Nanobody substitutions against the molybdopterin synthase sulfur carrier subunit

The surface that this nanobody covered on the molybdopterin synthase sulfur carrier subunit comprised a hydrophobic patch of beta sheet, a neighbouring polar loop, the start of a helix and the C-terminal tail. All structures and binding effects described here were computed, and none was measured.

Target sequence: MKRLTVKWFAAYRDATGVTEESVETAAATTADLFAEMTERHPALGGYRRALVAINNEMKDWAAGIGDGDEVLFFPPVAGG

Starting nanobody: QVQLVEYGGGSVQAGGYLRLSCVASGSTISDYYFGWYRQAPGKERELVASIYSDGYTVYADSVKGRFTISRDNAKNTVYLQMNSLKPEDTAVYYCAAEDDYNPDDHYWGQGTQVTVSS

Backbone model:
């Protein structure tokens, strides 16, 4: 289990109701984490083409997550 | 209605620097988040950096450590400081904005050319 911070901006903040939350998880990748967060926040189900960043750097959906990471899920500006 | 205009593009030698400005008019920008995008000929447009209304920033891996996005809400302006420029940074750079609460309220600038010569 690892503990990390998940941040939500824009429409995702509206969908989760929070700007950030502390998460304990066994998820190994950004994709696995997002799937877990969608179970916790069902309103996220409409946002499957999110972008992700770890510690202020954009990552792909295969990227590994580690203890103490700050993970941001966000939409592209103007729908990309 | 918000208009975005980019300034500061130009030609520079590799290793040089440029500072782009994105000036917004028509509304205050305090509730907007911004991104700088770039598109090289024959390539897909890519996100370079974004800055959120609370000041949180995100960078593409290819520019992190070299580029800095910032905002000055009092001047209705977002900046991209580009240091240690490489020929691979050559592209048209676009500023884009979207309201924090309404994704249909979004805008793009017309773009500014950045050319980095080896």
């Amino acid at each position: 289990m690892k503990r990390l911070t998940v941040k939500w901006f824009a429409a995702y903040r509206d969908a989760t109701g929070v700007t950030e939350e502390s998460v304990e998880t066994a998820a190994a990748t950004t994709a696995d984490l997002f799937a877990e967060m969608t179970e916790r926040h069902p309103a996220l189900g409409g946002y499957r083409r999110a972008l992700v960043a770890i510690n202020n750097e954009m990552k792909d959906w295969a990227a590994g997550i580690g203890d103490g990471d700050e993970v941001l899920f966000f939409p592209p500006v103007a729908g990309g | 209605q918000v208009q975005l205009v980019e300034y500061g593009g130009g030609s520079v030698q590799a290793g040089g620097y440029l500072r782009l400005s994105c000036v917004a008019s028509g509304s205050t920008i305090s509730d907007y988040y911004f991104g700088w995008y770039r598109q090289a000929p024959g390539k897909e447009r890519e996100l370079v950096a974004s800055i959120y209304s609370d000041g949180y920033t995100v960078y593409a891996d290819s520019v992190k450590g070299r580029f800095t996005i910032s905002r000055d809400n009092a001047k209705n302006t977002v900046y991209l400081q580009m240091n240690s420029l490489k020929p691979e940074d050559t592209a048209v750079y676009y500023c884009a904005a979207e309201d924090d609460y309404n994704p249909d309220d979004h805008y793009w600038g017309q773009g500014t050319q950045v050319t980095v010569s080896s």

Residues are numbered sequentially along each chain, without an antibody scheme. Each step made substitutions in the parent sequence, meaning the best binder up to that point.

The first step, Glu98Ala, replaced a CDR3 glutamate that hydrogen-bonded to the backbone of target Ala78. The variant was predicted to bind more loosely than the parent sequence and was dropped. It had no reliable placement on the target, possibly because a methyl group cannot supply that bond to the tail.

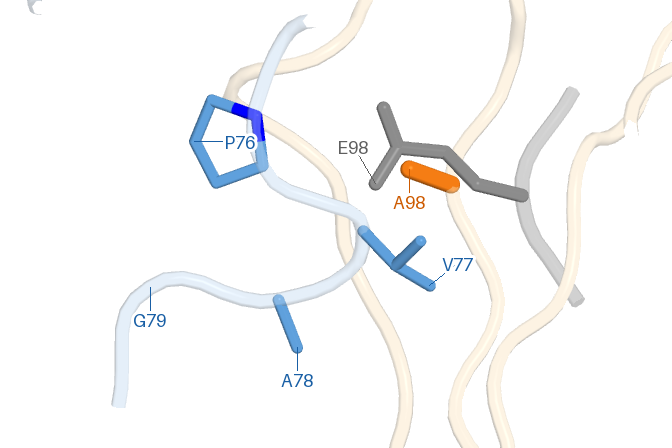
Glu98Ala beside target Pro76 to Gly79, with the old side chain gray, the new one orange and target residues blue. The close-ups each come from a single predicted structure, whose polar contacts are dashed; the text counts only contacts that most of the models share.

Tyr33Phe, Tyr52Ile and Tyr56Val came together. Tyr33 had touched target Ala10 and Val77, and Tyr52 target Phe9 and Phe74. Tyr56 had lain against target Lys7, Phe9, Glu70 and Leu72, hydrogen-bonding to Asn56 and Glu70. Relative to the parent sequence, the set weakened the computed interaction and was discarded. The complex was too uncertain to reveal a cause.

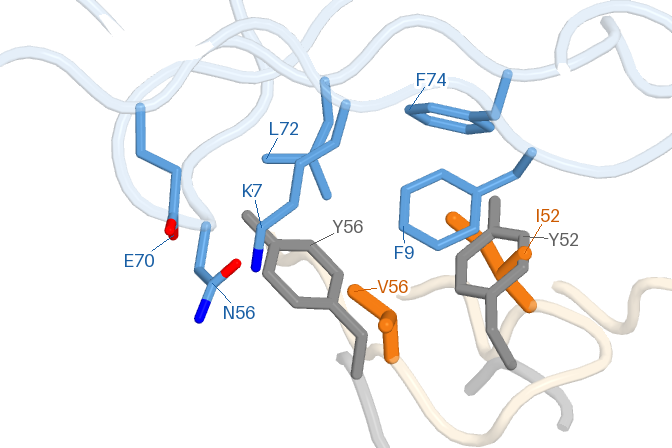
Tyr56Val and Tyr52Ile near target Lys7, Phe9, Glu70 and Phe74.

Tyr33Asp, Tyr56Phe and Thr57Val altered two of the same tyrosines and a CDR2 threonine whose backbone bonded to target Asn56. Predicted binding trailed that of the parent sequence, which stayed. No dependable structure emerged. A charge beside nonpolar target Ala10 and Val77 may have been costly, but it was not tested alone.

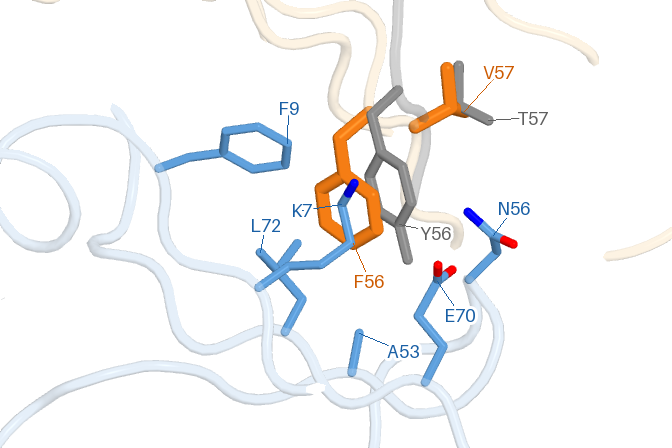
Tyr56Phe and Thr57Val, laid onto the earlier design's pose, near target Phe9, Asn56 and Glu70.

The next step paired Gly35Ala with Val58Ile. Gly35 had grazed target Val77, while Val58 had rested on target Ala53, Met58 and Phe74. The pair was expected to bind less tightly than the parent sequence and was set aside. Its placement was unresolved, and either added carbon could have caused crowding.

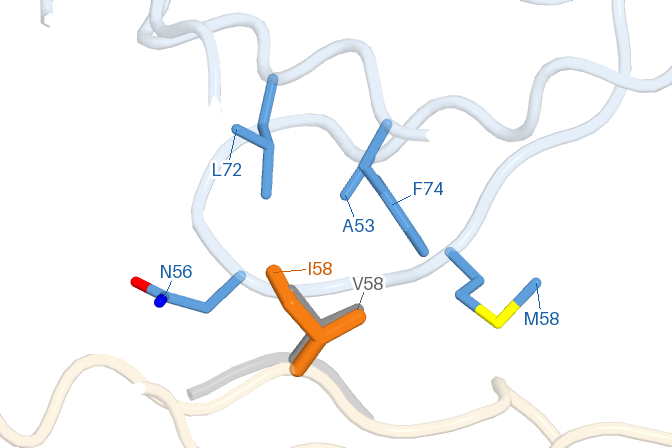
Val58Ile among target Ala53, Met58 and Phe74.

Val58Ile was then made alone, against the same hydrophobic patch. It too made the modelled interaction weaker than that of the parent sequence and was not kept. Although no trustworthy complex resulted, isoleucine alone sufficed for a loss, suggesting little spare room around the valine.

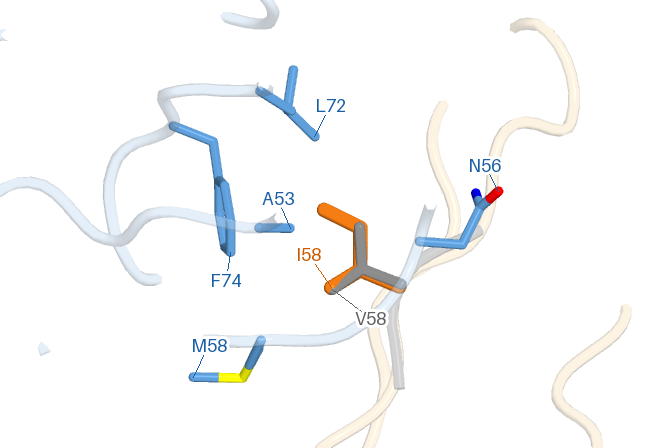
Val58Ile with target Ala53, Asn56, Met58, Leu72 and Phe74.

Tyr33Phe and Tyr56Thr removed a hydroxyl near target Ala10 and Val77 and shortened the side chain spanning target Lys7, Phe9, Glu70 and Leu72. Predicted binding far surpassed that of the parent sequence, and both were carried forward. Phe33 kept the same partners, while Thr56 touched target Phe9 and hydrogen-bonded to Lys7. Binder Tyr37 and Trp108 gained packing on target Gly80, as did binder Glu98 on target Ala78. The smaller residues may have let the nanobody settle against the tail, though neither could be credited separately.

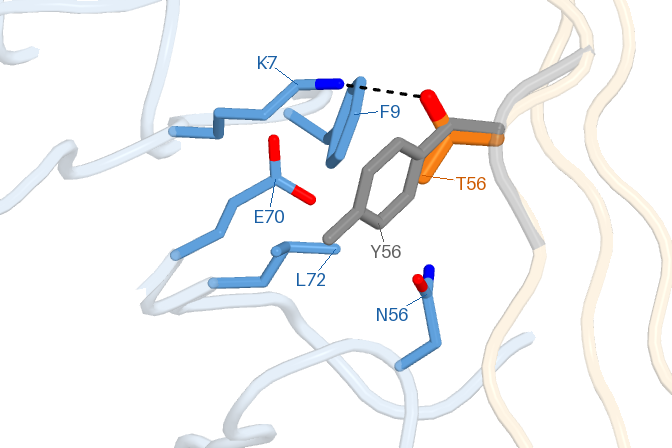
Tyr56Thr near target Lys7, Phe9 and Glu70.

Phe33Tyr restored the hydroxyl near target Ala10 and Val77, while Tyr101Ile replaced a CDR3 ring that had touched target Arg13 in the starting design. The variant was predicted to be a far looser binder than the parent sequence and was rejected. With no credible arrangement to inspect, the loss could not be assigned to either substitution.

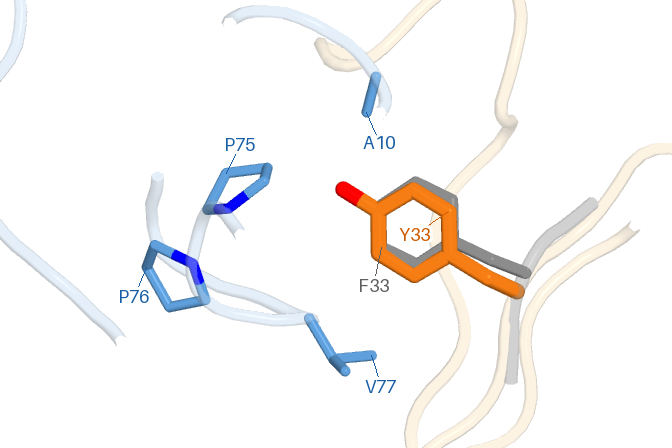
Phe33Tyr beside target Ala10 and Pro75 to Val77.

Thr57Gln, Glu98Met and Tyr107Gly followed. Thr57 had bonded through its backbone to target Asn56, Glu98 had bonded to and packed against target Ala78, and Tyr107 had brushed that alanine. Relative to the parent sequence, they made the computed interaction much weaker and were dropped. Gln57 kept the backbone bond, but Met98 only lay against target Val77, which Gly107 scarcely reached. Packing was also lost elsewhere on target Phe74 and Gly80. The missing bond to the tail plausibly contributed.

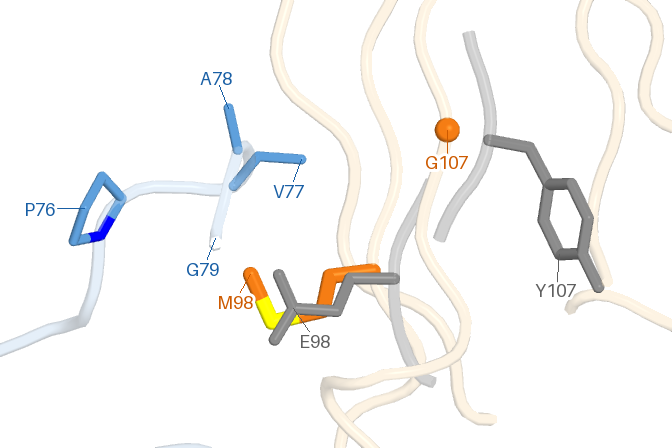
Glu98Met and Tyr107Gly along target Pro76 to Gly79.

Ser50Leu enlarged a CDR2 residue in marginal contact with target Phe74 and Val77. Modelled binding fell behind that of the parent sequence, so serine stayed. Leucine did pack against target Phe74, but binder Tyr37 and Glu98 lost packing on target Gly80 and Ala78, respectively. The added bulk may have shifted the fit of the tail.

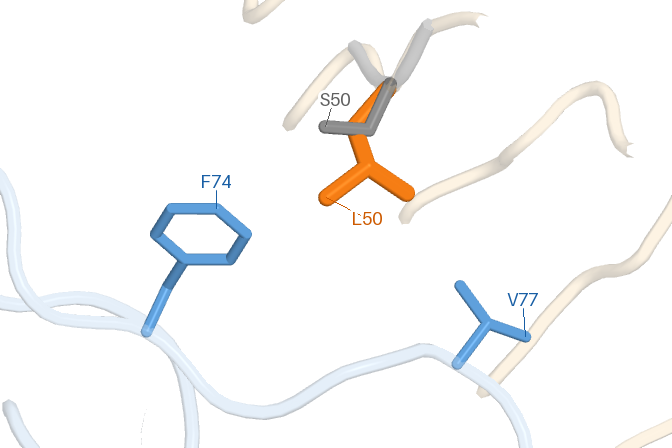
Ser50Leu beside target Phe74 and Val77.

Asp54Gly and Val58Thr changed a CDR2 residue touching target Phe9 and the valine on target Ala53, Met58 and Phe74. Binding was expected to be much looser than for the parent sequence, and neither was kept. The binding geometry was uncertain. A hydroxyl on a hydrophobic patch or a more flexible loop could each have been responsible.

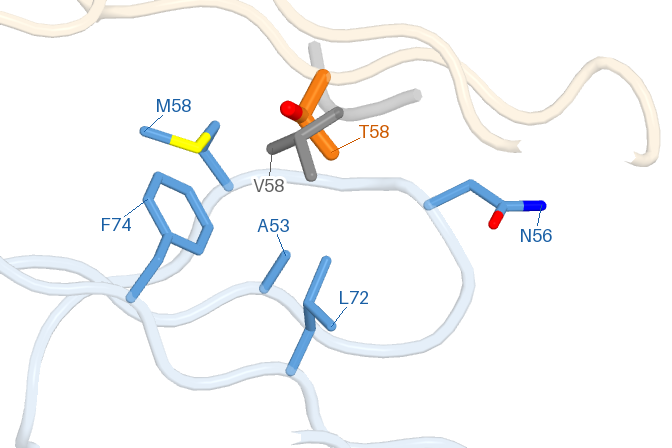
Val58Thr among target Ala53, Met58 and Phe74.

Asp100Ile replaced a CDR3 residue that held target Arg13 through a salt bridge and a backbone hydrogen bond. It greatly weakened the predicted interaction relative to the parent sequence and was discarded. No reliable complex was obtained, but a branched hydrocarbon may have suited neither this polar site nor the shape of the loop.

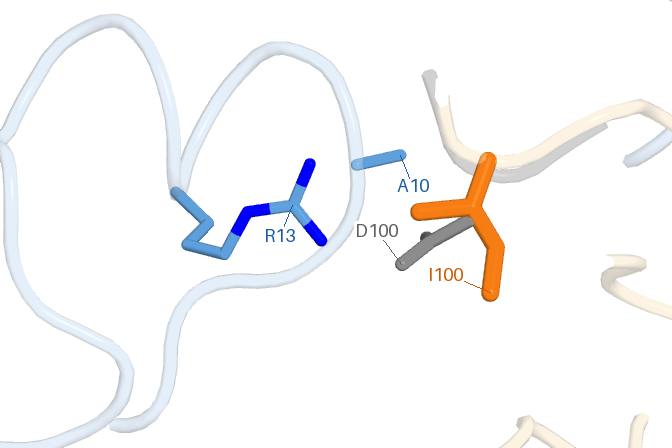
Asp100Ile, laid onto the earlier design's pose, near target Ala10 and Arg13.

Tyr52Phe took the hydroxyl from the CDR2 ring lying on target Phe9 and Phe74. Computed binding surpassed that of the parent sequence, and the substitution was adopted. The ring kept both partners. Binder Arg45, Leu47 and Ala96 gained packing on target Gly80, Phe74 and Val77, respectively, while some other tail contacts lapsed. This aromatic patch probably suited a wholly nonpolar ring.

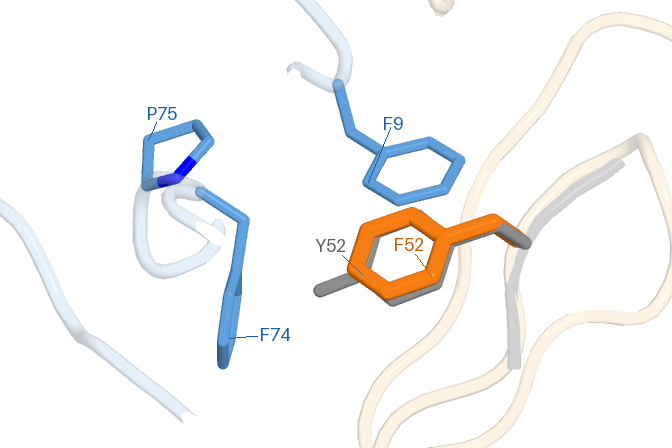
Tyr52Phe against target Phe9, Phe74 and Pro75.

Glu98Val replaced the glutamate that now touched target Val77 as well as bonding to the Ala78 backbone. The variant was predicted to bind far more loosely than the parent sequence and was dropped. Valine kept the packing but not the bond, and binder Arg45 lost hold of target Gly80. New salt bridges to target Lys7 and Glu57 apparently could not make up for a less secure tail.

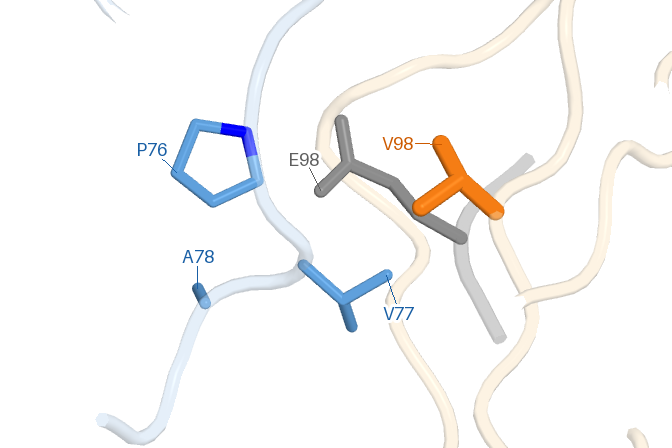
Glu98Val beside target Pro76, Val77 and Ala78.

Tyr59Leu changed a CDR2 residue whose backbone paired with those of target Asn56 and Met58. It left the modelled interaction about as strong as that of the parent sequence, which was retained. Leucine preserved the pairing, which likely explained the tolerance, since main-chain bonds need no particular side chain.

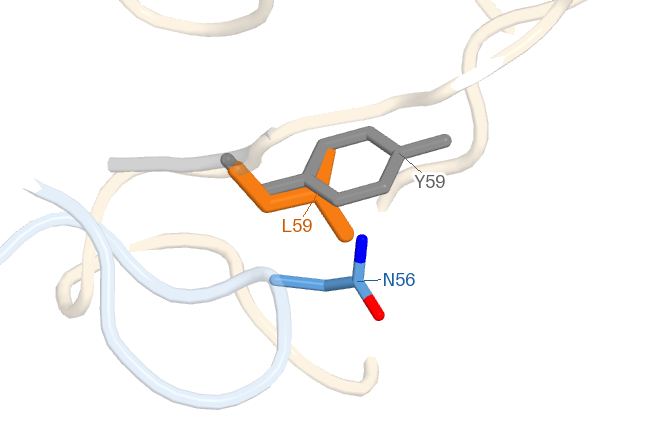
Tyr59Leu beside target Asn56.

Phe33Tyr, Thr56Tyr and Glu98Asp restored two starting tyrosines and shortened the acid bonded to target Ala78. Phe33 had touched target Ala10 and Val77, and Thr56 target Lys7 and Phe9. Predicted binding trailed that of the parent sequence, and the set was rejected. Tyr33 and Asp98 kept their positions' contacts and Tyr56 bonded to target Glu70, but binder Arg45 and Leu47 lost target Gly80 and Phe74. The result fitted a preference for the smaller pair at 33 and 56, though the shorter acid may also have mattered.

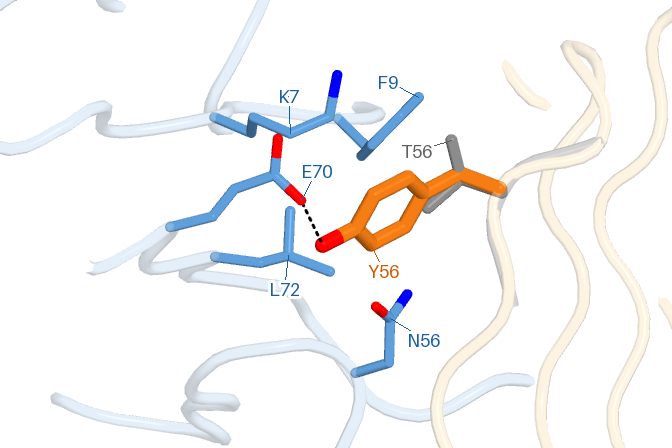
Thr56Tyr near target Lys7, Phe9, Glu70 and Leu72.

Thr57Ala trimmed a residue that engaged target Asn56 only through its backbone. The variant was expected to bind more tightly than the parent sequence and replaced it. The backbone bond persisted, and binder Phe33, Tyr37 and Trp108 gained packing on target Pro75, Gly80 and Ala78, respectively, while binder Thr56 lost its bond to target Lys7. Alanine made no new contact itself, so the benefit was presumably indirect.

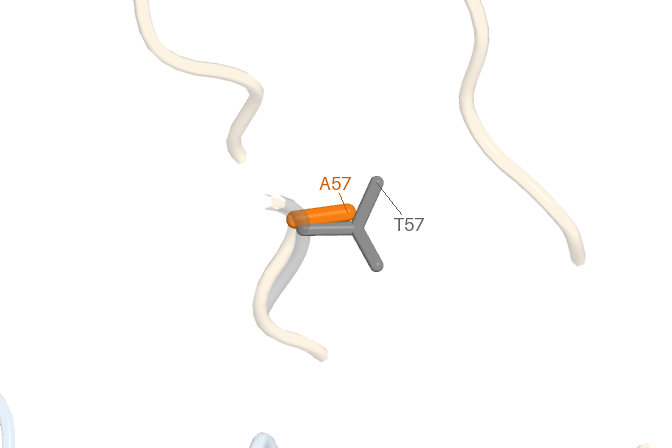
Thr57Ala, with no target residue close enough to be drawn.

Ala96Leu enlarged a CDR3 residue resting on target Val77. Relative to the parent sequence, it made the computed interaction far weaker and was not kept. The variant could not be placed with confidence. Leucine probably intruded on the space that the tail occupied.

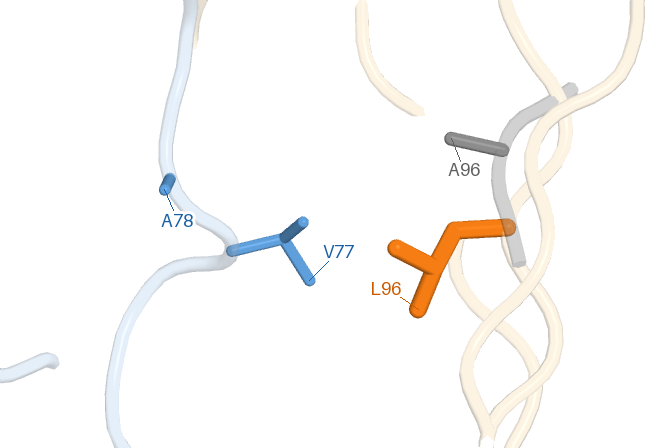
Ala96Leu beside target Val77 and Ala78.

Phe33Trp widened the CDR1 ring touching target Ala10, Pro75 and Val77. Predicted binding lagged far behind that of the parent sequence, so phenylalanine stayed. Tryptophan additionally reached target Phe74 and Pro76, but binder Tyr37 and Val58 lost packing on target Gly80 and Met58, and the salt bridge to target Arg13 disappeared. The larger ring may have gained its contacts at the expense of the overall fit.

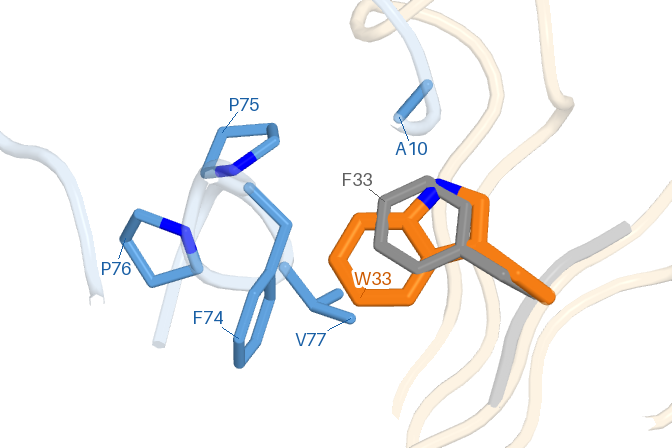
Phe33Trp beside target Ala10 and Phe74 to Val77.

Tyr59Trp, Asp99His and Tyr101Arg came together. Tyr59 had paired with the backbone of target Asn56 and Met58, Asp99 had lacked a steady partner, and Tyr101 had skimmed target Arg13 and Asp14. The variant was predicted to bind more tightly than the parent sequence, and all three were kept. Trp59 retained the pairing and added packing on target Asn56 and Glu57, whereas His99 had no stable contact and Arg101 only grazed target Asp14. Binder Lys64 exchanged its bond to target Asn55 for a salt bridge with Glu57, and binder Asp100 traded its salt bridge for a backbone bond with target Ala11. Tryptophan offered the most direct explanation, but its effect was not isolated.

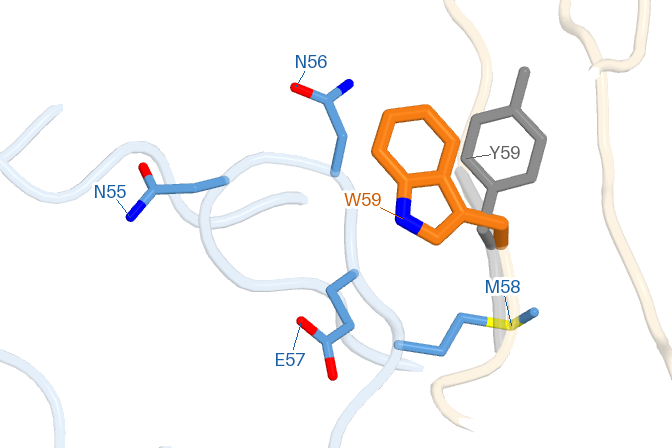
Tyr59Trp along target Asn55 to Met58.

This variant was the best overall, with predicted binding far better than at the start and a confidently modelled interface. It carried Tyr33Phe, Tyr52Phe, Tyr56Thr, Thr57Ala, Tyr59Trp, Asp99His and Tyr101Arg.

Final nanobody: QVQLVEYGGGSVQAGGYLRLSCVASGSTISDYFFGWYRQAPGKERELVASIFSDGTAVWADSVKGRFTISRDNAKNTVYLQMNSLKPEDTAVYYCAAEHDRNPDDHYWGQGTQVTVSS

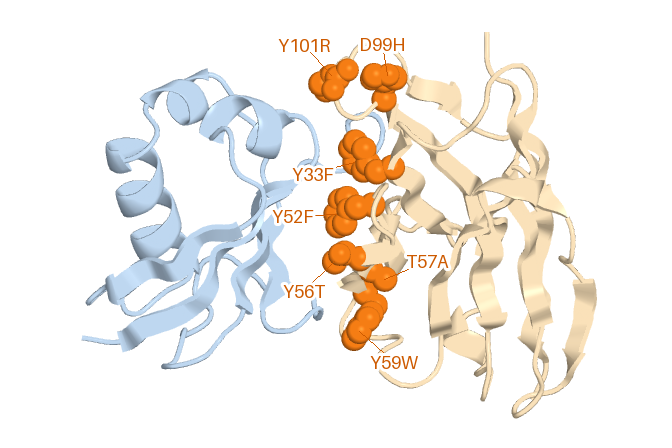
The whole final complex, with the target pale blue, the binder pale orange and side chains that differ from the start as orange spheres.

On the target's hydrophobic surface, the predictions favored closely fitted nonpolar side chains: binder Phe52 on target Phe9 and Phe74, binder Val58 on target Ala53, Met58 and Phe74, and binder Phe33, introduced together with Thr56, on target Ala10, Pro75 and Val77. The target's polar loop was held through the backbone of binder positions 57 and 59. Alanine was preferred to threonine at 57, while 59 accommodated several large side chains.

At the tail, the predictions favored binder Glu98 bonding to the backbone of target Ala78, supported by framework Tyr37, Arg45 and Trp108. Near the helix they preferred aspartate to isoleucine at binder position 100, although its salt bridge appeared dispensable. They argued against nonpolar replacements at binder positions 98 and 100, and against extra bulk at 33, 50, 58 and 96, even where a larger side chain touched more of the target.